Q: The target is a polymer-forming cytoskeletal protein from a Phycisphaerae bacterium: MTIVCLYCNKPQEVSRRAVQLTCKHCYKSLKVEDILIKQYEARRSIETCGMVVVEKRGHVVADRILCGGLIVRGKVKGAVTSRGSVLVGPEADLIGDVTAPALAVGAGAVLNGNYQIVPTQPE

The starting nanobody, numbered sequentially: QVQLVESGGGLVQAGGSLRLSCAASGSTSGIYSVGWYRQAPGKQRELVAVIFYDGITYYADSVEGRSTISSDNAKNTVYLQLSSLKPEDTAVYYCNAIKDSPDRPGGFDMYWGQGTQVTVSS

Folding the sequences together gives this model.
């Protein structure tokens, strides 16, 4: 499977069974597993090249969320940097700044922050 | 700045109850949530319960049905009532507050108390 490094933004092939690895370009440690948030969690950061999914009853508060993609069905408070699309479901909350290539918002969602949505066009 | 002081810990027999208190002082306007965490020797800190500014509460599975979190806004104090205590509940219990920061959307400051020891004997 192909992932995009959270720090250098370069793609690389990894095993489908990988949980964690070192980026072959910038040598930083990367998580590649999907993270499922089913409950309240308060952290300084969440970092994965995989998907972060916040379920309807999930509620995350984090300074930084660096991810390969984000799906919000519950509540997110914090700054998001995503290498893939950010999907905010119906009646979900996303409070904080977002940097991503795409942002989709369902009916009744609550958003508050600054959005930098720049389609991925790497050289 | 917010200062948090926990109290109410101690030694209790299995099956007993305790009420922990977290008193907040300083600049307490804008508190988003107050939560209780615990850390047993050799284990990672884990969430126990949290109460949000709107009164909604959340409990970890390990204590659901055996705990109640509540607030007394007049005293700036959050309580955690623990019942049916088990030896595995032995830990240092920490109070945590999330306070909204006006600097940016979604910004917050996080505050921790010093902890109170709960010891449950068989």
């Amino acid at each position: 499977m192909t992932i995009v490094c959270l720090y250098c933004n370069k793609p690389q092939e990894v095993s489908r069974r990988a949980v964690q690895l070192t980026c072959k370009h910038c040598y930083k440690s990367l998580k590649v597993e999907d993270i499922l948030i089913k409950q309240y969690e308060a952290r300084r950061s969440i970092e994965t090249c995989g998907m972060v999914v916040v379920e309807k009853r999930g509620h995350v508060v984090a300074d930084r969320i660096l991810c390969g993609g984000l799906i919000v069905r519950g509540k997110v408070k914090g700054a998001v940097t995503s290498r893939g699309s950010v999907l905010v479901g119906p009646e979900a909350d996303l409070i904080g700044d977002v940097t991503a290539p795409a942002l989709a918002v369902g009916a009744g969602a609550v958003l508050n922050g600054n959005y930098q949505i720049v389609p991925t066009q790497p050289e | 700045q917010v200062q948090l002081v926990e109290s109410g810990g101690g030694l209790v027999q299995a099956g007993g109850s305790l009420r922990l208190s977290c008193a907040a002082s300083g600049s307490t306007s804008g508190i988003y949530s107050v939560g209780w965490y615990r850390q047993a020797p050799g284990k990672q800190r884990e969430l126990v319960a949290v109460i949000f500014y709107d009164g909604i509460t959340y409990y970890a599975d390990s204590v659901e049905g055996r705990s109640t979190i509540s607030s007394d806004n007049a005293k700036n104090t959050v309580y955690l009532q623990l019942s049916s205590l088990k030896p595995e509940d032995t830990a240092v219990y920490y109070c945590n507050a999330i306070k909204d920061s006006p600097d940016r959307p979604g910004g917050f400051d996080m505050y921790w108390g010093q902890g109170t020891q709960v010891t449950v004997s068989s």

A: All structures and binding outcomes here are computed predictions, not measurements.

Q: Is predicted binding preserved, improved or reduced following I98L and F108A in the binder's CDR3?

A: Greatly reduced. I98 only grazes the target's Y40 and V61, while F108 rests against its V61, A62 and D63. The variant cannot be placed reliably. Losing the ring is a plausible cause, but neither mutation is tested alone.

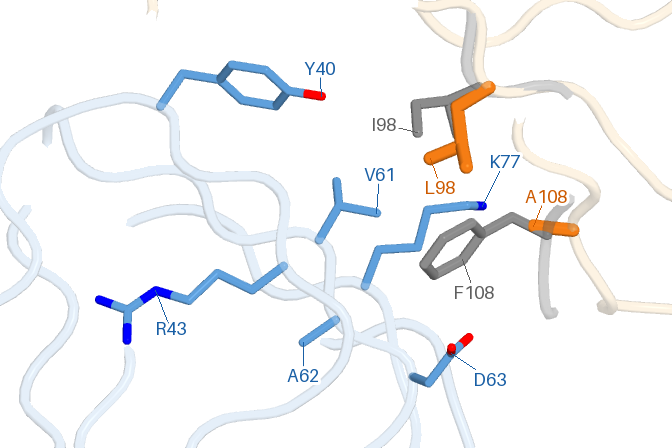
I98L and F108A, laid onto the earlier pose near target Y40, V61, A62 and D63, with old side chains gray, new ones orange and target residues blue. Each close-up shows one of several predicted models, with close polar atoms joined by dashes; only those that persist from model to model count as bonds in the text.

Q: Where does G107L, also in CDR3, land relative to the reference, the best design so far?

A: Far below it in predicted binding. G107 just brushes the target's K77, and with leucine no dependable binding position emerges. The loop may need glycine's flexibility or small size.

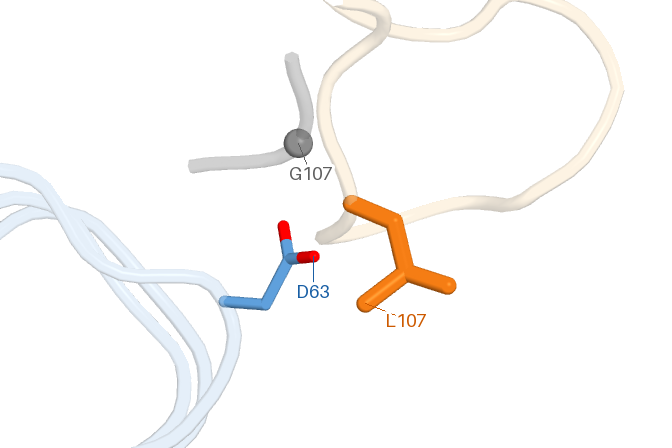
G107L with target D63.

Q: Does P105M, in the same loop, improve predicted affinity?

A: No, it drops. P105 lies against the target's G113, whereas the methionine variant has no clear placement. A long, flexible side chain may hold this spot less well than a compact ring.

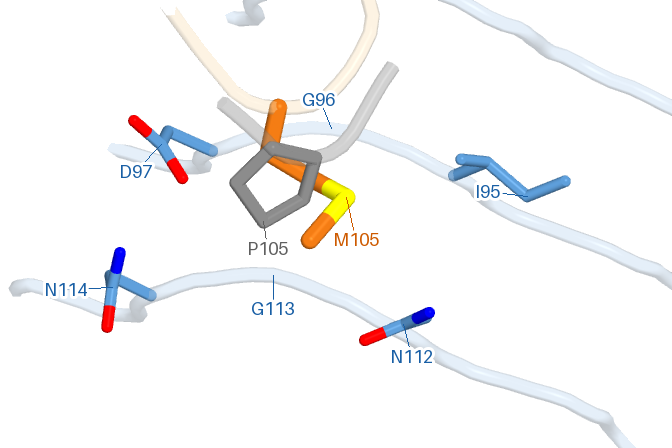
P105M near target G96, N112 and G113.

Q: Is the P105I variant likely to gain or lose affinity?

A: Likely to gain. Isoleucine keeps proline's contact with the target's G113 and also reaches N112. Its short, branched side chain probably covers more surface without methionine's floppiness. This variant becomes the reference.

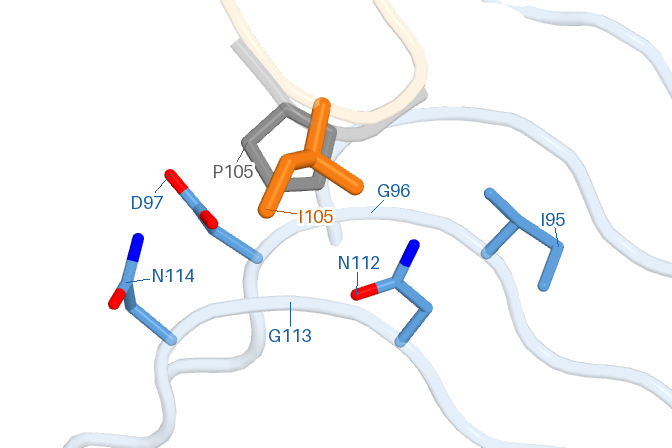
P105I near target N112 and G113.

Q: Which is predicted to bind more strongly, G106A or the reference?

A: The reference, by far. G106 in CDR3 skims the target's K77, G78, I95 and G96, and the alanine variant finds no convincing fit. Even a methyl group may crowd this close approach or hinder the loop's turn.

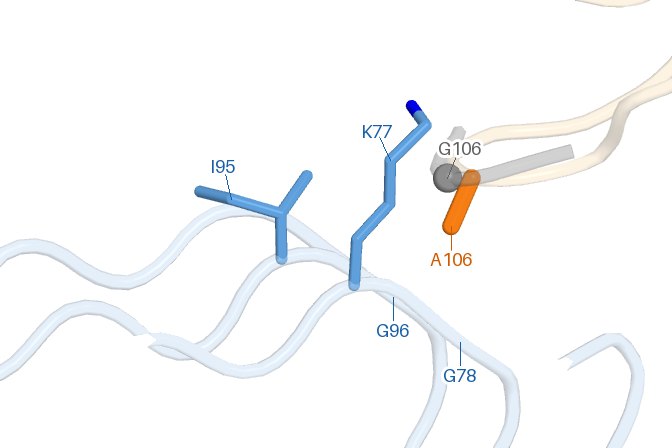
G106A near target K77, G78, I95 and G96.

Q: With I56E in CDR2 and S101D in CDR3, is binding tightened or loosened?

A: Tightened, by the prediction. Neither original residue touches the target consistently. E56 now forms a salt bridge with the target's K75, while D101 still has no lasting partner. The binder's F108 also gains contact with target K77. The new charge pair is an appealing explanation, though the mutations are not separated. Both carry forward in the new reference.

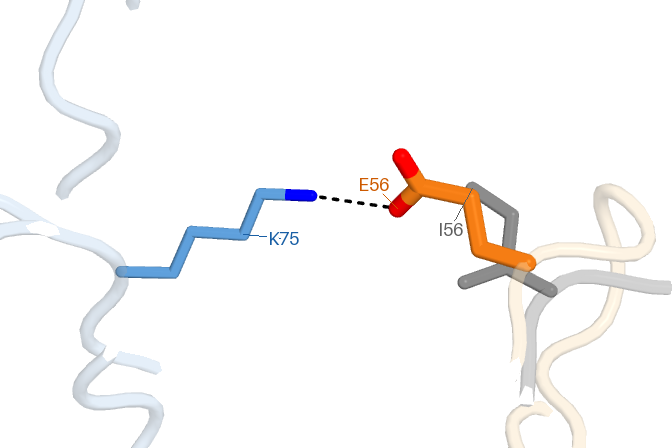
I56E with target K75.

Q: What happens to predicted binding following F52Y in CDR2 together with I105M?

A: It is sharply reduced. Y52 keeps phenylalanine's contacts with the target's Y40 and H59 and adds a hydrogen bond to H59. M105 retains target N112 but trades G113 for G96, and the binder's F108 leaves K77. Methionine's earlier showing makes it a suspect, but either mutation could be responsible. An extra hydrogen bond does not guarantee a better design.

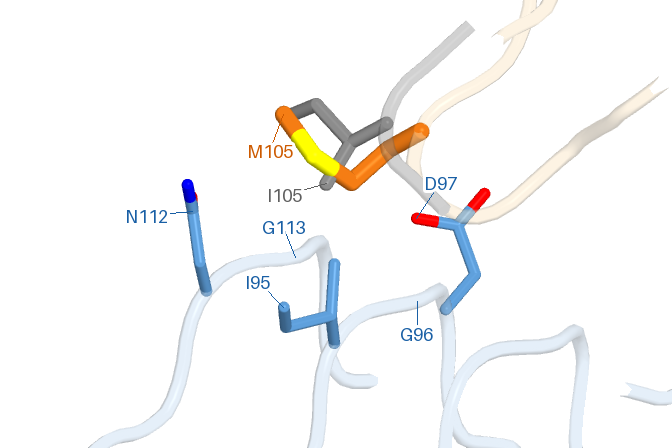
I105M near target G96, N112 and G113.

Q: Where does Y32H, in CDR1, land relative to the reference?

A: Far below it, as modelled. Y32 hydrogen-bonds to the target's H59 and lies against H59 and K77. Histidine makes only glancing contact with H59 and V61, probably because it is too short to do tyrosine's job.

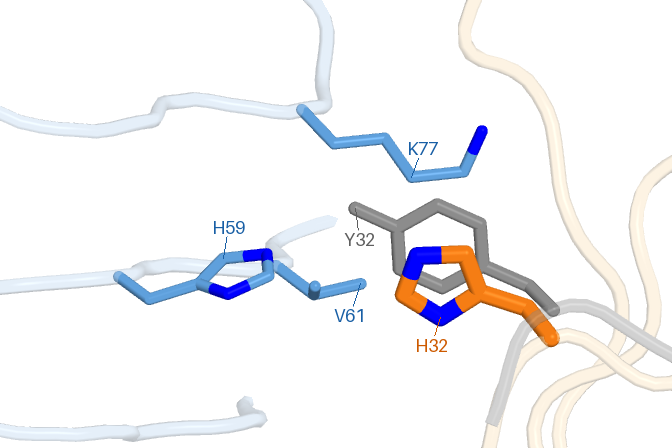
Y32H near target H59, V61 and K77.

Q: Does I105F improve affinity for the target?

A: No, predicted affinity drops. Phenylalanine keeps isoleucine's contacts with the target's N112 and G113 and adds G96, while the binder's F108 loses K77. The broad ring may suit this spot less well despite touching more of it.

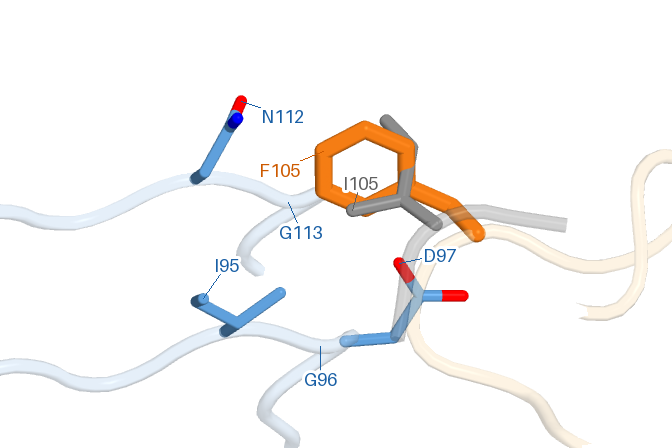
I105F near target G96, N112 and G113.

Q: Is G106L likely to gain or lose affinity?

A: Likely to lose a great deal. Glycine's light contacts around the target's G78 and G96 give way to an uncertain placement. As with alanine, there may be no room for a side chain.

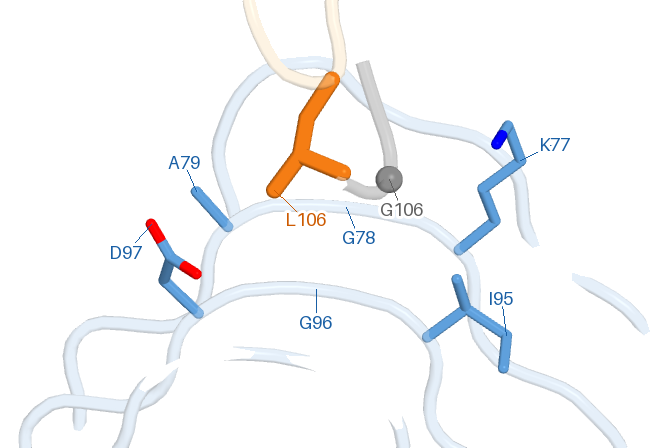
G106L near target K77, G78, I95 and G96.

Q: Rank F108Y against the reference: which binds more strongly?

A: The reference appears much stronger in the prediction. F108 nestles against the target's V61, A62, D63 and K77, but the tyrosine variant has no trustworthy placement. The added hydroxyl may be too bulky, or costly to bury.

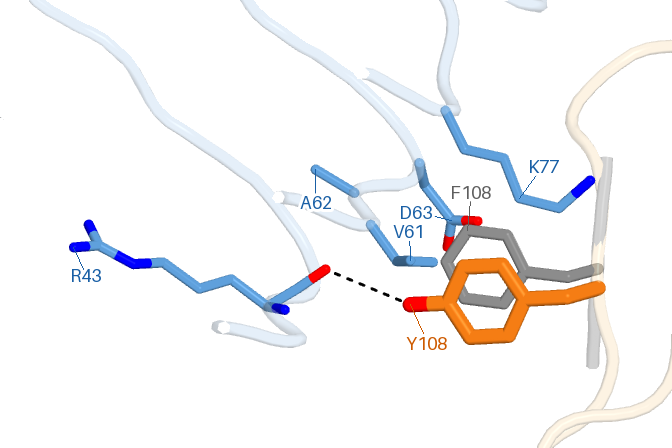
F108Y near target V61, A62, D63 and K77.

Q: With D100G in CDR3, is binding tightened or loosened?

A: Much loosened, the prediction suggests. D100 forms a salt bridge with the target's K77, and the glycine variant does not settle into a clear position. Removing the charge probably costs an anchor, and glycine may also slacken the loop.

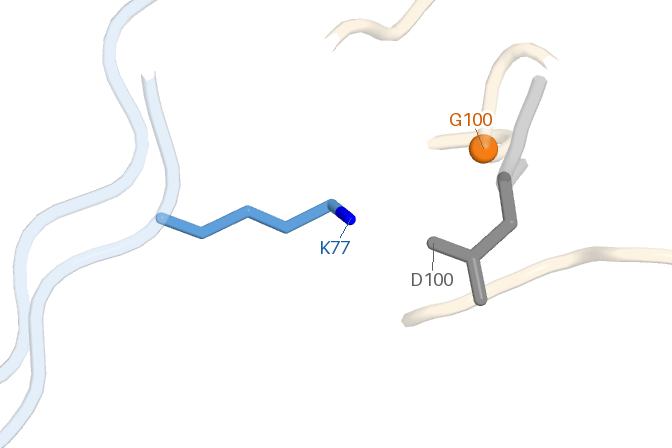
D100G with target K77.

Q: Is predicted binding preserved, improved or reduced following Y32F?

A: Greatly reduced. The ring still lies against the target's H59 and K77, but the hydrogen bond to H59 disappears with the hydroxyl. Together with the histidine result, this suggests the position needs both tyrosine's reach and its polar tip.

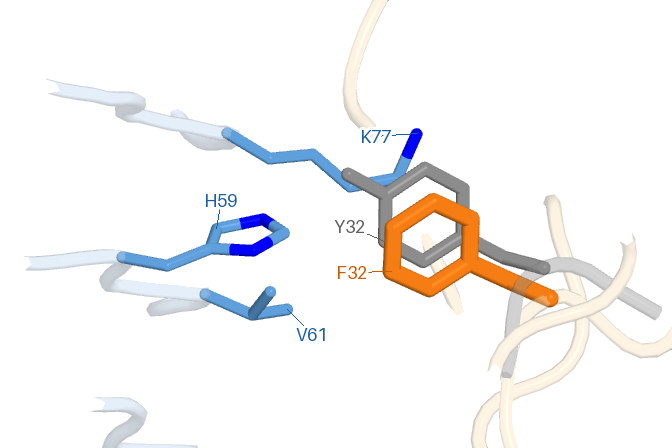
Y32F near target H59, V61 and K77.

Q: Where does I105E land relative to the reference?

A: Far below it in predicted binding. Glutamate keeps the contacts with the target's N112 and G113 and adds a hydrogen bond to N112. Elsewhere in the binder, Y32 gains target V61 and F108 loses K77. The contacts alone do not explain the drop, though drawing a charge out of water may cost more than the bond returns.

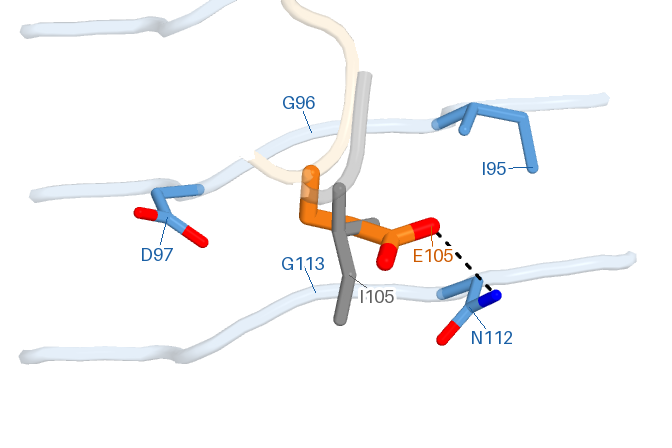
I105E near target N112 and G113.

Q: Do Y32F and I105L together improve predicted affinity?

A: No, it falls steeply. The reference touches the target's H59 and K77 through Y32, and N112 and G113 through I105, but this variant's placement is unresolved. Y32F alone already causes a large predicted loss, so leucine's own effect is unknown.

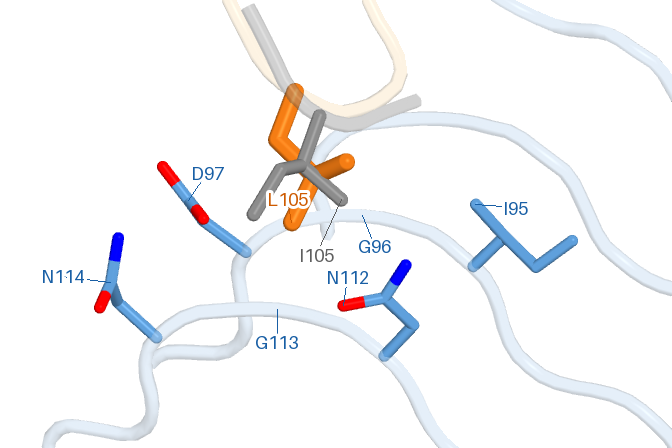
I105L near target N112 and G113.

Q: Is G106I likely to gain or lose affinity?

A: Likely to lose heavily. Where glycine slips past the target's K77, G78, I95 and G96, isoleucine yields no reliable arrangement. With alanine and leucine faring similarly, the position seems to need glycine itself.

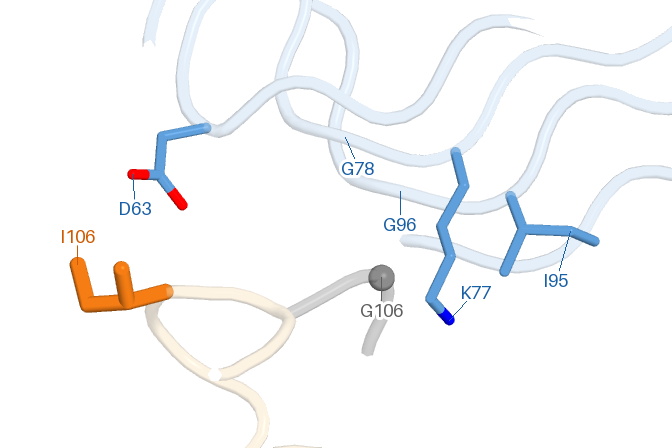
G106I, laid onto the earlier pose near target K77, G78, I95 and G96.

Q: Which is predicted to bind more strongly, Y58R in CDR2 or the reference?

A: The variant appears stronger. Y58 rests on the target's Q39 and Y40, whereas arginine hydrogen-bonds to the backbone of target R57. Its long side chain and hydrogen-bond donors plausibly suit a backbone carbonyl in that loop. The binder's Y32 gains target V61, and F108 loses K77, so that contact seems dispensable. Y58R carries forward.

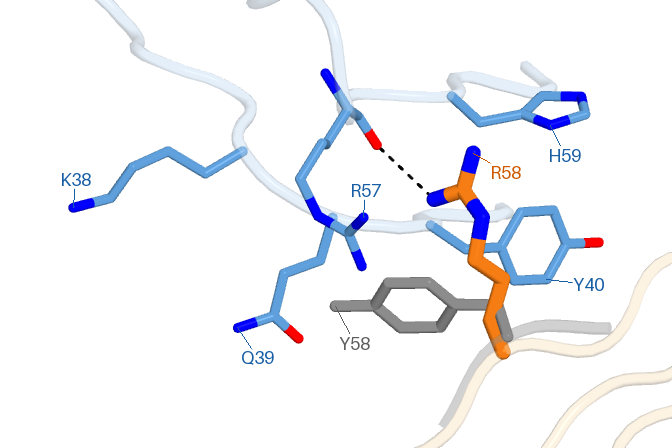
Y58R near target Q39, Y40 and R57.

Q: Which design is best overall?

A: The one combining I56E, Y58R, S101D and P105I. It is predicted to bind far better than the starting nanobody, with a confidently modelled interface.

Its sequence: QVQLVESGGGLVQAGGSLRLSCAASGSTSGIYSVGWYRQAPGKQRELVAVIFYDGETRYADSVEGRSTISSDNAKNTVYLQLSSLKPEDTAVYYCNAIKDDPDRIGGFDMYWGQGTQVTVSS

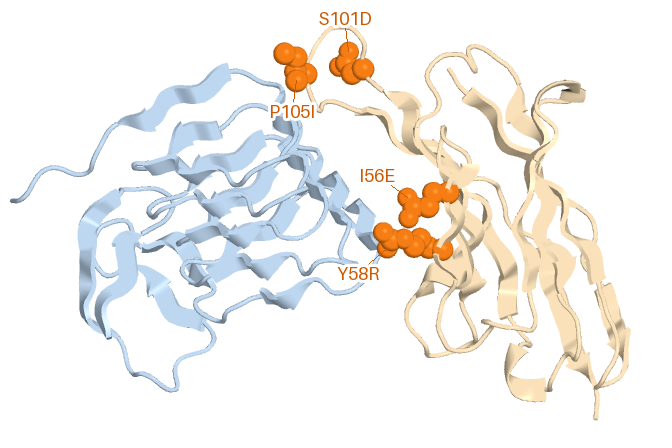
The final complex, with the target pale blue, the binder pale orange and the side chains that differ from the start as orange spheres.

Q: What does this target want from a binder?

A: The predictions favor aromatic and nonpolar contacts on its strands, supported by well-placed polar partners. Target Y40 is met by the binder's L47, V50 and F52, with a hydrogen bond from S33. Target H59 lies against F52 and takes a hydrogen bond from Y32, where tyrosine is preferred. Phenylalanine at binder position 108 covers target V61, A62 and D63, while M110 touches target A42. A compact, branched hydrophobe, isoleucine at binder position 105, suits target N112 and G113.

Acidic side chains at binder positions 100 and 56 pair with the target's K77 and K75, although E56 is only assessed alongside D101. The binder's R104 pairs with target D63, and its R58 reaches the backbone of target R57.

The predictions argue against replacing the binder's glycines at 106 and 107, removing the acid at 100, shortening Y32 or dropping its hydroxyl, adding a hydroxyl at 108, or putting a long, aromatic or acidic side chain at 105.